A phenylalanine on one of the target's helices stands out at this site, with tyrosine, leucine and methionine side chains of the binder gathered around its ring. The target is a nucleotidyltransferase domain-containing protein from Planctomycetota, and the binder is a 65-residue minibinder that meets it with two helices. All structures and binding effects described here are computed, not measured.

Target sequence: MTKSAELLLPGDLYVSRIVPESAIQRYARRIAALFRPAKIILFGSYGYGSPTDDSDVDLLVVMPAKNFMEEAIRIRTTVRAPFAVDLIVRNPEFLQRSLRSGDSFIREIVTRGRVLYEAKNPPMAEKSRRRPARGSKHAARKTIPQ

Starting binder: QSSLERELKYLKTLLIKIIQVYERIKSKGKPKSKKDIFLLNNLIDIFKSQKKYVILMIEYIKKKQ

Here is the predicted structure of the unmutated complex.
Amino acid sequence: MTKSAELLLPGDLYVSRIVPESAIQRYARRIAALFRPAKIILFGSYGYGSPTDDSDVDLLVVMPAKNFMEEAIRIRTTVRAPFAVDLIVRNPEFLQRSLRSGDSFIREIVTRGRVLYEAKNPPMAEKSRRRPARGSKHAARKTIPQ
Amino acid sequence: QSSLERELKYLKTLLIKIIQVYERIKSKGKPKSKKDIFLLNNLIDIFKSQKKYVILMIEYIKKKQ
């Protein structure tokens, strides 16, 4: 059994390989606690209500990042998922620009997706004068060699 | 359309970075850098996620036809 076996209590152990909602919520809460994103959206088959045993969990993490690749690596390595996850990082400006330009795919994610976390004070406004306790540099820049 | 082109360009950027890291590992000989192997594995995971995102975009576009 995989690390996800602890999410399948006795009596339901071999019924399905569908990732439980509670596991997805816990993963999102851990990301939110450590990275303070503006928003985390569950999309794709898990977000739209039609997952299969082969479905990955699709997450859009909306947060300030100079390099999406580096930030995605930092999140994945700091907060390990006990399930297969497709983690997409985009900044809030990308989301706003996409919606203004009529990007129907982004609109589907925003309207049909399930918001797992939303900051009351978005990172841009809240972080303007203060940095996380992890220093003044973005962690993603420290995790990517070269 | 321009959205799909942007996401494909990002996928290409990820592949280029993967190739660069792979070539660095190959060129250094022994002992192989644990940092570089770790980075390579994470880049491959990010690439798979971006590929899935692009596939979802393409499926969405097809469904609207």
């Amino acid at each position: 059994m995989t690390k996800s076996a602890e999410l399948l209590l006795p009596g339901d152990l071999y019924v399905s390989r569908i990732v439980p909602e509670s596991a997805i919520q816990r993963y999102a809460r851990r990301i939110a606690a450590l990275f303070r994103p503006a928003k985390i959206i569950l999309f794709g088959s898990y977000g739209y209500g039609s997952p299969t045993d082969d479905s990955d969990v699709d997450l859009l993490v909306v947060m300030p990042a100079k390099n999406f690749m580096e930030e995605a690596i930092r999140i994945r390595t700091t907060v390990r998922a006990p399930f297969a996850v497709d983690l997409i990082v985009r900044n809030p400006e990308f989301l706003q620009r996409s919606l203004r330009s009529g990007d129907s795919f982004i609109r589907e994610i925003v309207t049909r997706g399930r918001v797992l976390y939303e900051a009351k004070n978005p990172p841009m406004a809240e972080k303007s004068r203060r940095r996380p306790a992890r220093g003044s540099k973005h962690a993603a820049r420290k995790t990517i060699p070269q | 359309q321009s959205s799909l082109e942007r996401e494909l360009k990002y996928l290409k950027t990820l592949l280029i970075k993967i190739i660069q890291v792979y070539e660095r590992i190959k060129s250094k000989g022994k002992p192989k850098s644990k940092k570089d192997i770790f980075l390579l594995n994470n880049l491959i995971d990010i690439f798979k996620s971006q590929k899935k995102y692009v596939i979802l975009m393409i499926e969405y576009i097809k469904k609207k036809q």

That phenylalanine is the target's F105, and the binder's second helix runs past it and past target aspartates D58 and D86. The first helix meets target M69, R90 and D103. Each mutant changes the binder and is compared with the baseline, the best design up to that point.

## Position 14

What does L14I do in the first helix? Predicted affinity rises, and the mutant becomes the baseline. Leucine packs against target M69, while isoleucine keeps that contact and also reaches F68, as does the binder's Y10. Moving the branch nearer the backbone may give a closer fit to this hydrophobic patch.

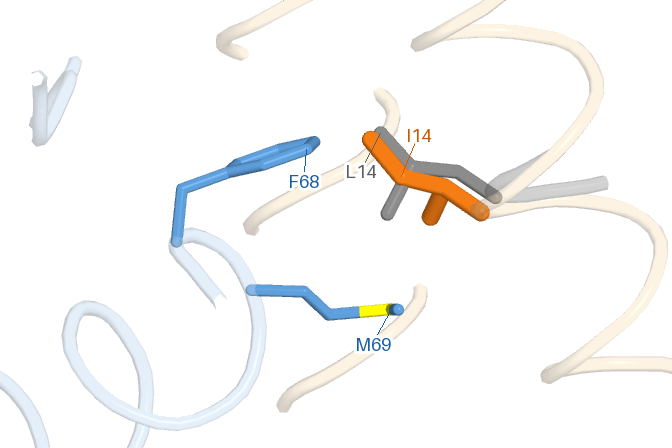
L14I beside target F68 and M69, with the old side chain gray, the new one orange and target residues blue. Here and below, any dashes link polar atoms that lie close in one sampled model; the description keeps to bonds found in a majority of the models.

## Position 57

How does M57V fare in the second helix? It ranks far worse and is dropped. Methionine rests against target F105, and with valine the binder has no reliable modelled placement. Valine is probably too short to follow methionine to the ring, and it is less suited to a helix.

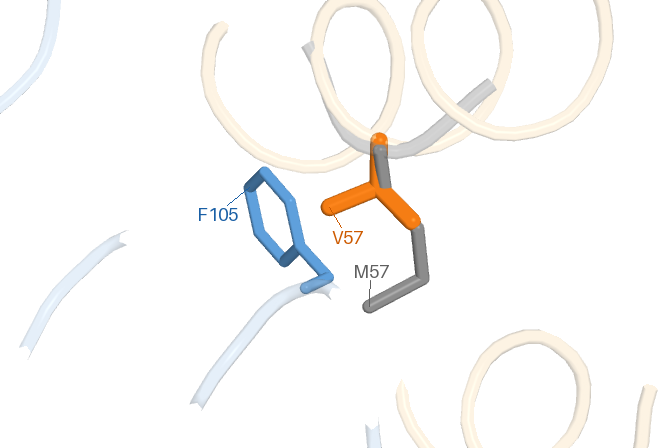
M57V laid onto the earlier design's pose, with target F105.

## Position 17

What follows from K17R in the first helix? The ranking hardly moves, so lysine stays. Lysine lies against target M69, whereas arginine leaves it and only grazes Q146 at the target's C-terminus. Binder Y60 also gains a hydrogen bond to target S104. The lysine's contact seems dispensable, or else is offset by these changes.

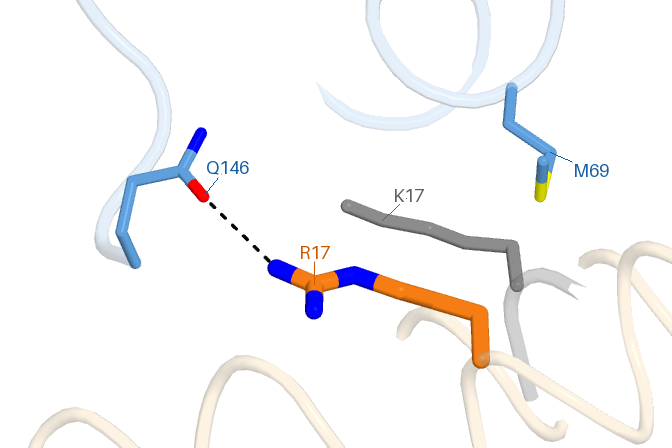
K17R with target M69 and Q146.

## Position 18

Does I18V, also in the first helix, change anything? It is computed to be roughly neutral and is not kept. Neither side chain makes lasting contact with the target, which may be why a methyl group can be spared. Binder K52 loses its salt bridge to target D58 without evident cost.

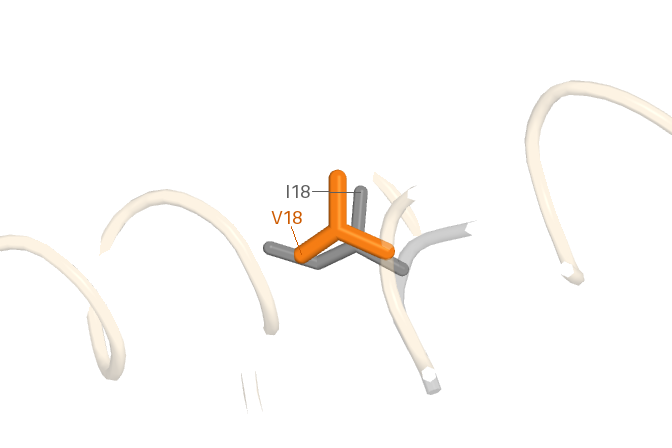
I18V, with no target residue close enough to be drawn.

## Position 38, serine

What happens with F38S in the second helix? Predicted affinity stays about level, and the baseline stands. Phenylalanine leans on target T77, while serine makes no consistent contact. A large ring resting on a small polar residue apparently contributes little here.

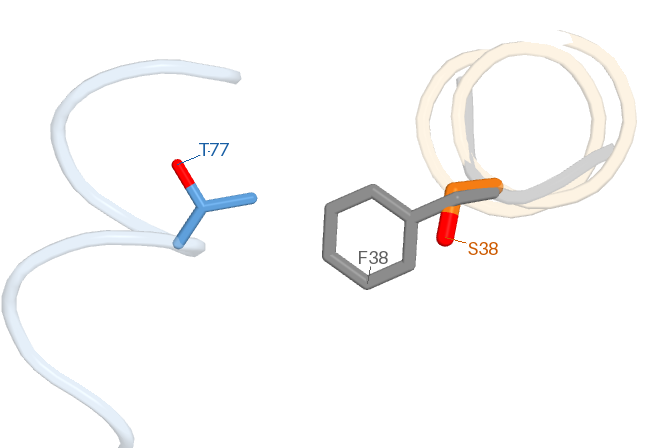
F38S with target T77.

## Position 38, threonine

And how does F38T compare with the baseline? It ranks about the same, so phenylalanine remains. Threonine also gives up target T77, and binder Y60 picks up a hydrogen bond to target S104. Together, these substitutions suggest that position 38 does not need an aromatic side chain.

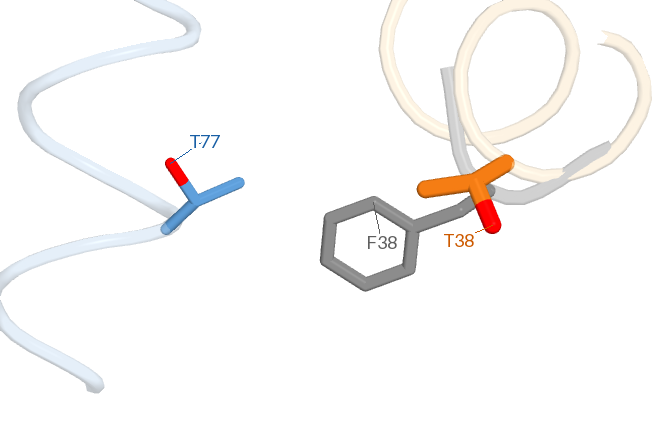
F38T with target T77.

## Position 7

What is the effect of E7D near the start of the first helix? It is computed to be strongly unfavorable and is discarded. Glutamate forms a salt bridge with target R90, but with aspartate the complex cannot be modelled with confidence. The charge is unchanged, so the likely problem is reach, as aspartate is one methylene shorter. Its weaker preference for helices may add to the cost.

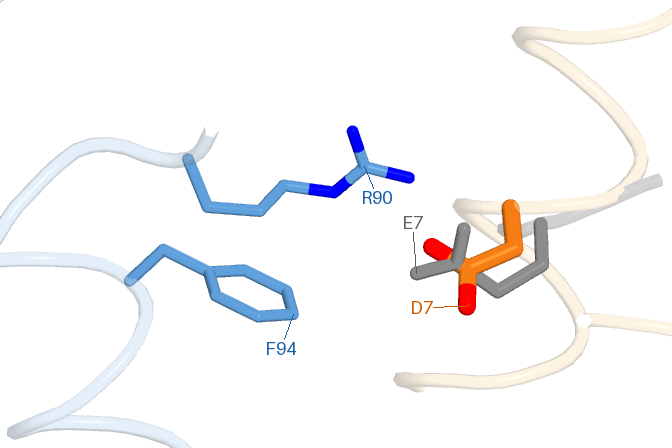
E7D laid onto the earlier design's pose, with target R90 and F94.

## Position 56, lysine

How does L56K do in the second helix? This mutant ranks better and becomes the baseline, which now carries L14I+L56K. Leucine packs on target F105. Lysine does too, and adds a salt bridge to target D58. It appears to suit a border between hydrophobic and acidic surfaces, offering a carbon chain to the ring and a positive tip to the carboxylate.

Other contacts shift as well. Binder K52 gains a salt bridge to target D56, and binder S3 packs against target D103. Binder R6 trades target F94 and D103 for a hydrogen bond to S98, while binder S49 loses its bond to the target's L87 backbone.

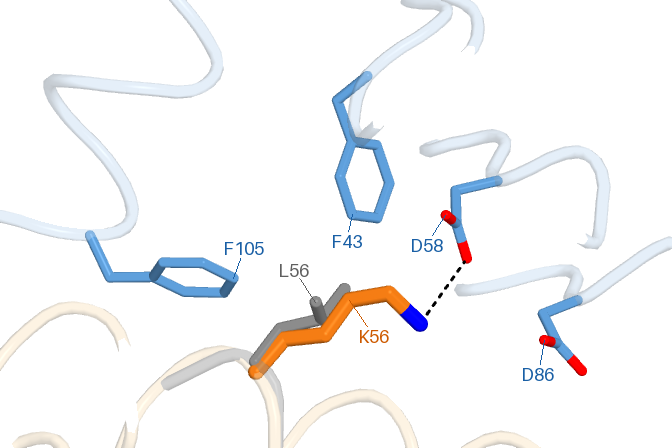
L56K with target F43, D58, D86 and F105.

## Position 14, tryptophan

What does I14W bring to the first helix? Predicted affinity falls sharply, and isoleucine is retained. Isoleucine sits against target M69, while the tryptophan mutant finds no dependable binding arrangement. Since leucine is accommodated and isoleucine does better, the space probably fits a medium aliphatic side chain but not a bulky double ring.

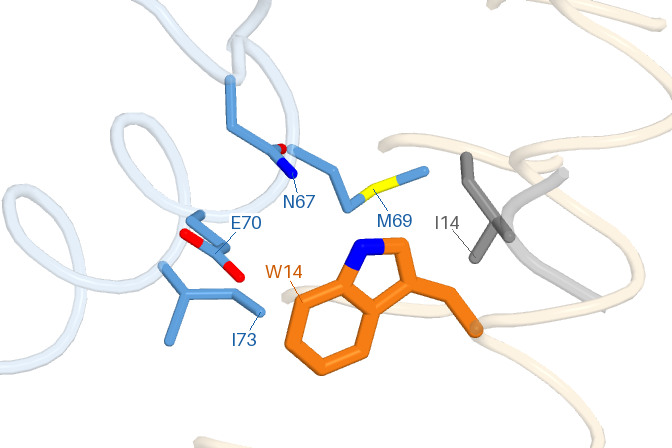
I14W with target N67, M69, E70 and I73.

## Position 60

Where does Y60E, late in the second helix, leave the design? It ranks far below the baseline and is set aside. Tyrosine lies across target S104, F105 and E108, and with glutamate the binder's placement becomes uncertain. Losing the ring presumably removes that packing, and the new negative charge could be repelled by E108.

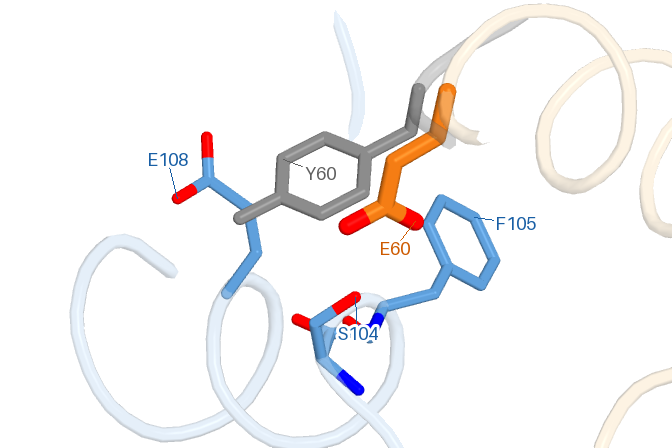
Y60E laid onto the earlier design's pose, with target S104, F105 and E108.

## Position 50

What comes of Q50S, midway along the second helix? The mutation is computed to be unfavorable, so glutamine stays. Glutamine hydrogen-bonds to target R90, whereas serine merely brushes I88. Serine is polar too, but seems too short to reach the arginine. A hydrogen bond gained between binder Y60 and the target's S104 backbone does not make up the difference.

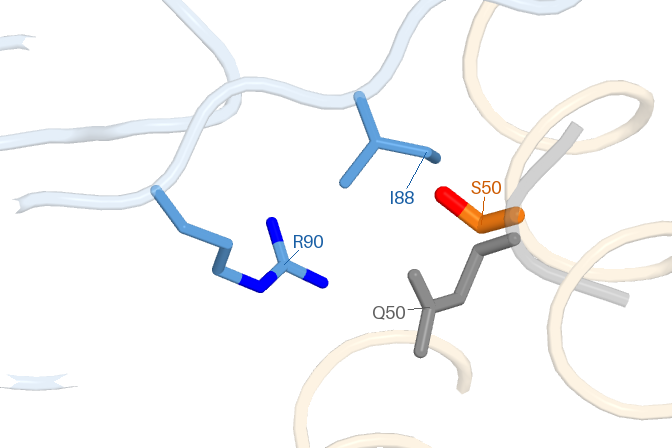
Q50S with target I88 and R90.

## Position 49

How does the neighboring mutation S49W perform? Predicted affinity falls steeply, and the baseline is unchanged. Serine fits against target D86, on a strand, and hydrogen-bonds to it. Tryptophan yields no trustworthy model of the complex. The helix likely passes too close to the strand to admit so large a side chain, and the hydroxyl is lost as well.

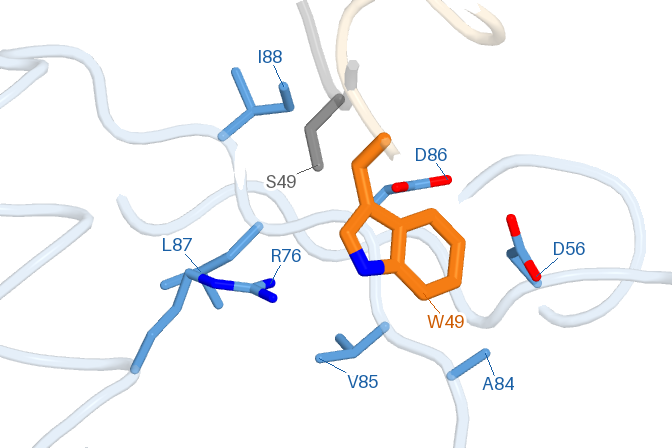
S49W laid onto the earlier design's pose, with target D56, R76, A84, V85, D86, L87 and I88.

## Position 45

What does D45G mean for the second helix? The mutant ranks much worse and is not adopted. Aspartate forms a salt bridge with target R76, which glycine scarcely contacts, and binder R6 loses its hydrogen bond to target S98. The missing charge pair is a plausible cause, though glycine may also loosen the helix, and this mutant cannot separate those effects.

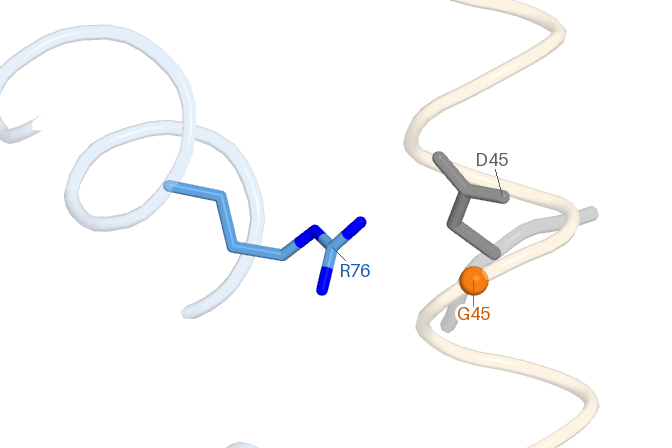
D45G with target R76.

## Position 13

How does the design respond to T13D in the first helix? Predicted affinity is essentially unchanged, and threonine is kept. Both side chains only skim target M69, which may explain why a charge is tolerated.

Elsewhere, binder R6 swaps target S98 for F94, and binder Y60 bonds to the target's S104 backbone. Binder S3 loses its packing on target D103, and binder Y10 its bond to the target's M69 backbone. These shifts have no clear net effect.

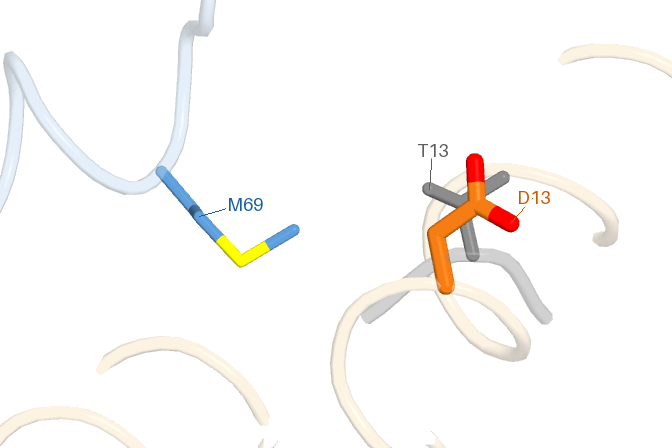
T13D with target M69.

## Position 56, glutamine

What happens when K56Q is made in the second helix? It is computed to be highly unfavorable, so lysine stays. Lysine engages target D58 and F105, but glutamine holds no stable contact, and the binder is modelled in a different pose. Leucine offers hydrophobic packing here, and lysine offers packing plus charge. Neutral, polar glutamine may supply too little of either.

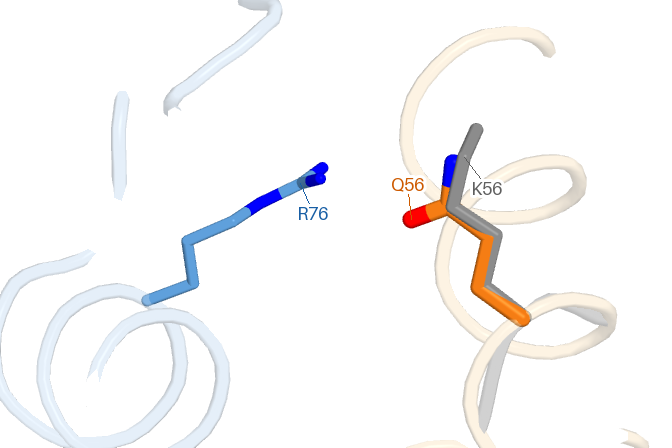
K56Q with target R76, showing the old binder laid onto the new pose.

## Position 61

What does I61H do near the end of the second helix? Predicted affinity rises, and this mutant becomes the baseline. Isoleucine has no persistent target contact, while histidine hydrogen-bonds to D103 in a target loop. A hydrogen-bond donor probably makes use of a carboxylate that isoleucine cannot engage. Binder S3 also gains a hydrogen bond to target S98, and binder R6 packs on target F94 and R97, so the benefit may be shared.

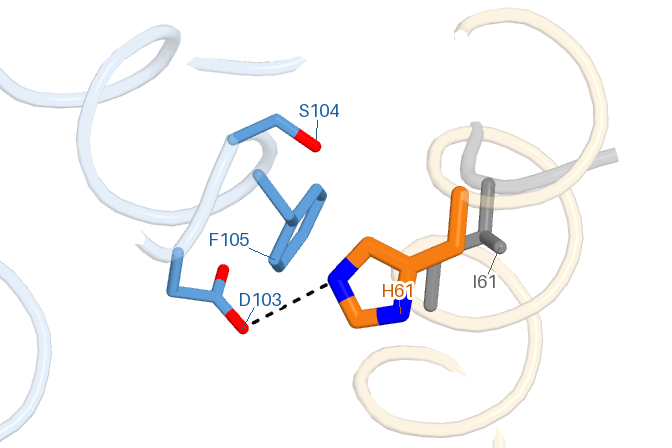
I61H with target D103, S104 and F105.

## The resulting design

The best design overall is L14I+L56K+I61H. It ranks far better than the starting binder, and its interface is predicted with confidence.

Final binder: QSSLERELKYLKTILIKIIQVYERIKSKGKPKSKKDIFLLNNLIDIFKSQKKYVIKMIEYHKKKQ

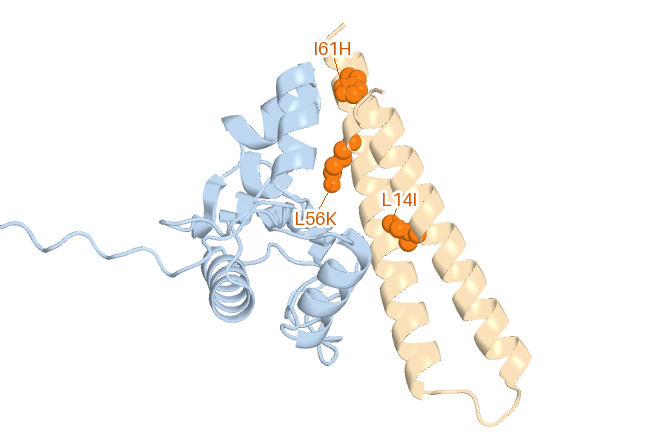
The whole final complex, with the target pale blue, the binder pale orange and the side chains that differ from the start as orange spheres.

## What this target wants

Around target F105, the predictions favor side chains with substantial nonpolar surface: a long, flexible methionine at binder position 57 and an aromatic tyrosine at 60. Against target M69 they favor a medium aliphatic residue at 14, with isoleucine ahead of leucine. Binder Y10, L43, I46 and Y53 also pack against the target, but no mutant tests their importance.

The target's charged residues call for partners of matching chemistry and length. The predictions favor glutamate at binder position 7 and glutamine at 50 for target R90, and aspartate at 45 for R76. For the target's aspartates, they favor a small serine at 49 against D86, lysine at 56 reaching D58 while packing on F105, and histidine at 61 bonding to D103.

The computed results argue against shortening the side chains at binder positions 7, 50 and 57, and against tryptophan at 14 or 49. They also disfavor glycine at 45, glutamine at 56 and glutamate at 60. Positions 13, 17, 18 and 38 tolerate the substitutions tried, and look like the safest places to vary the binder.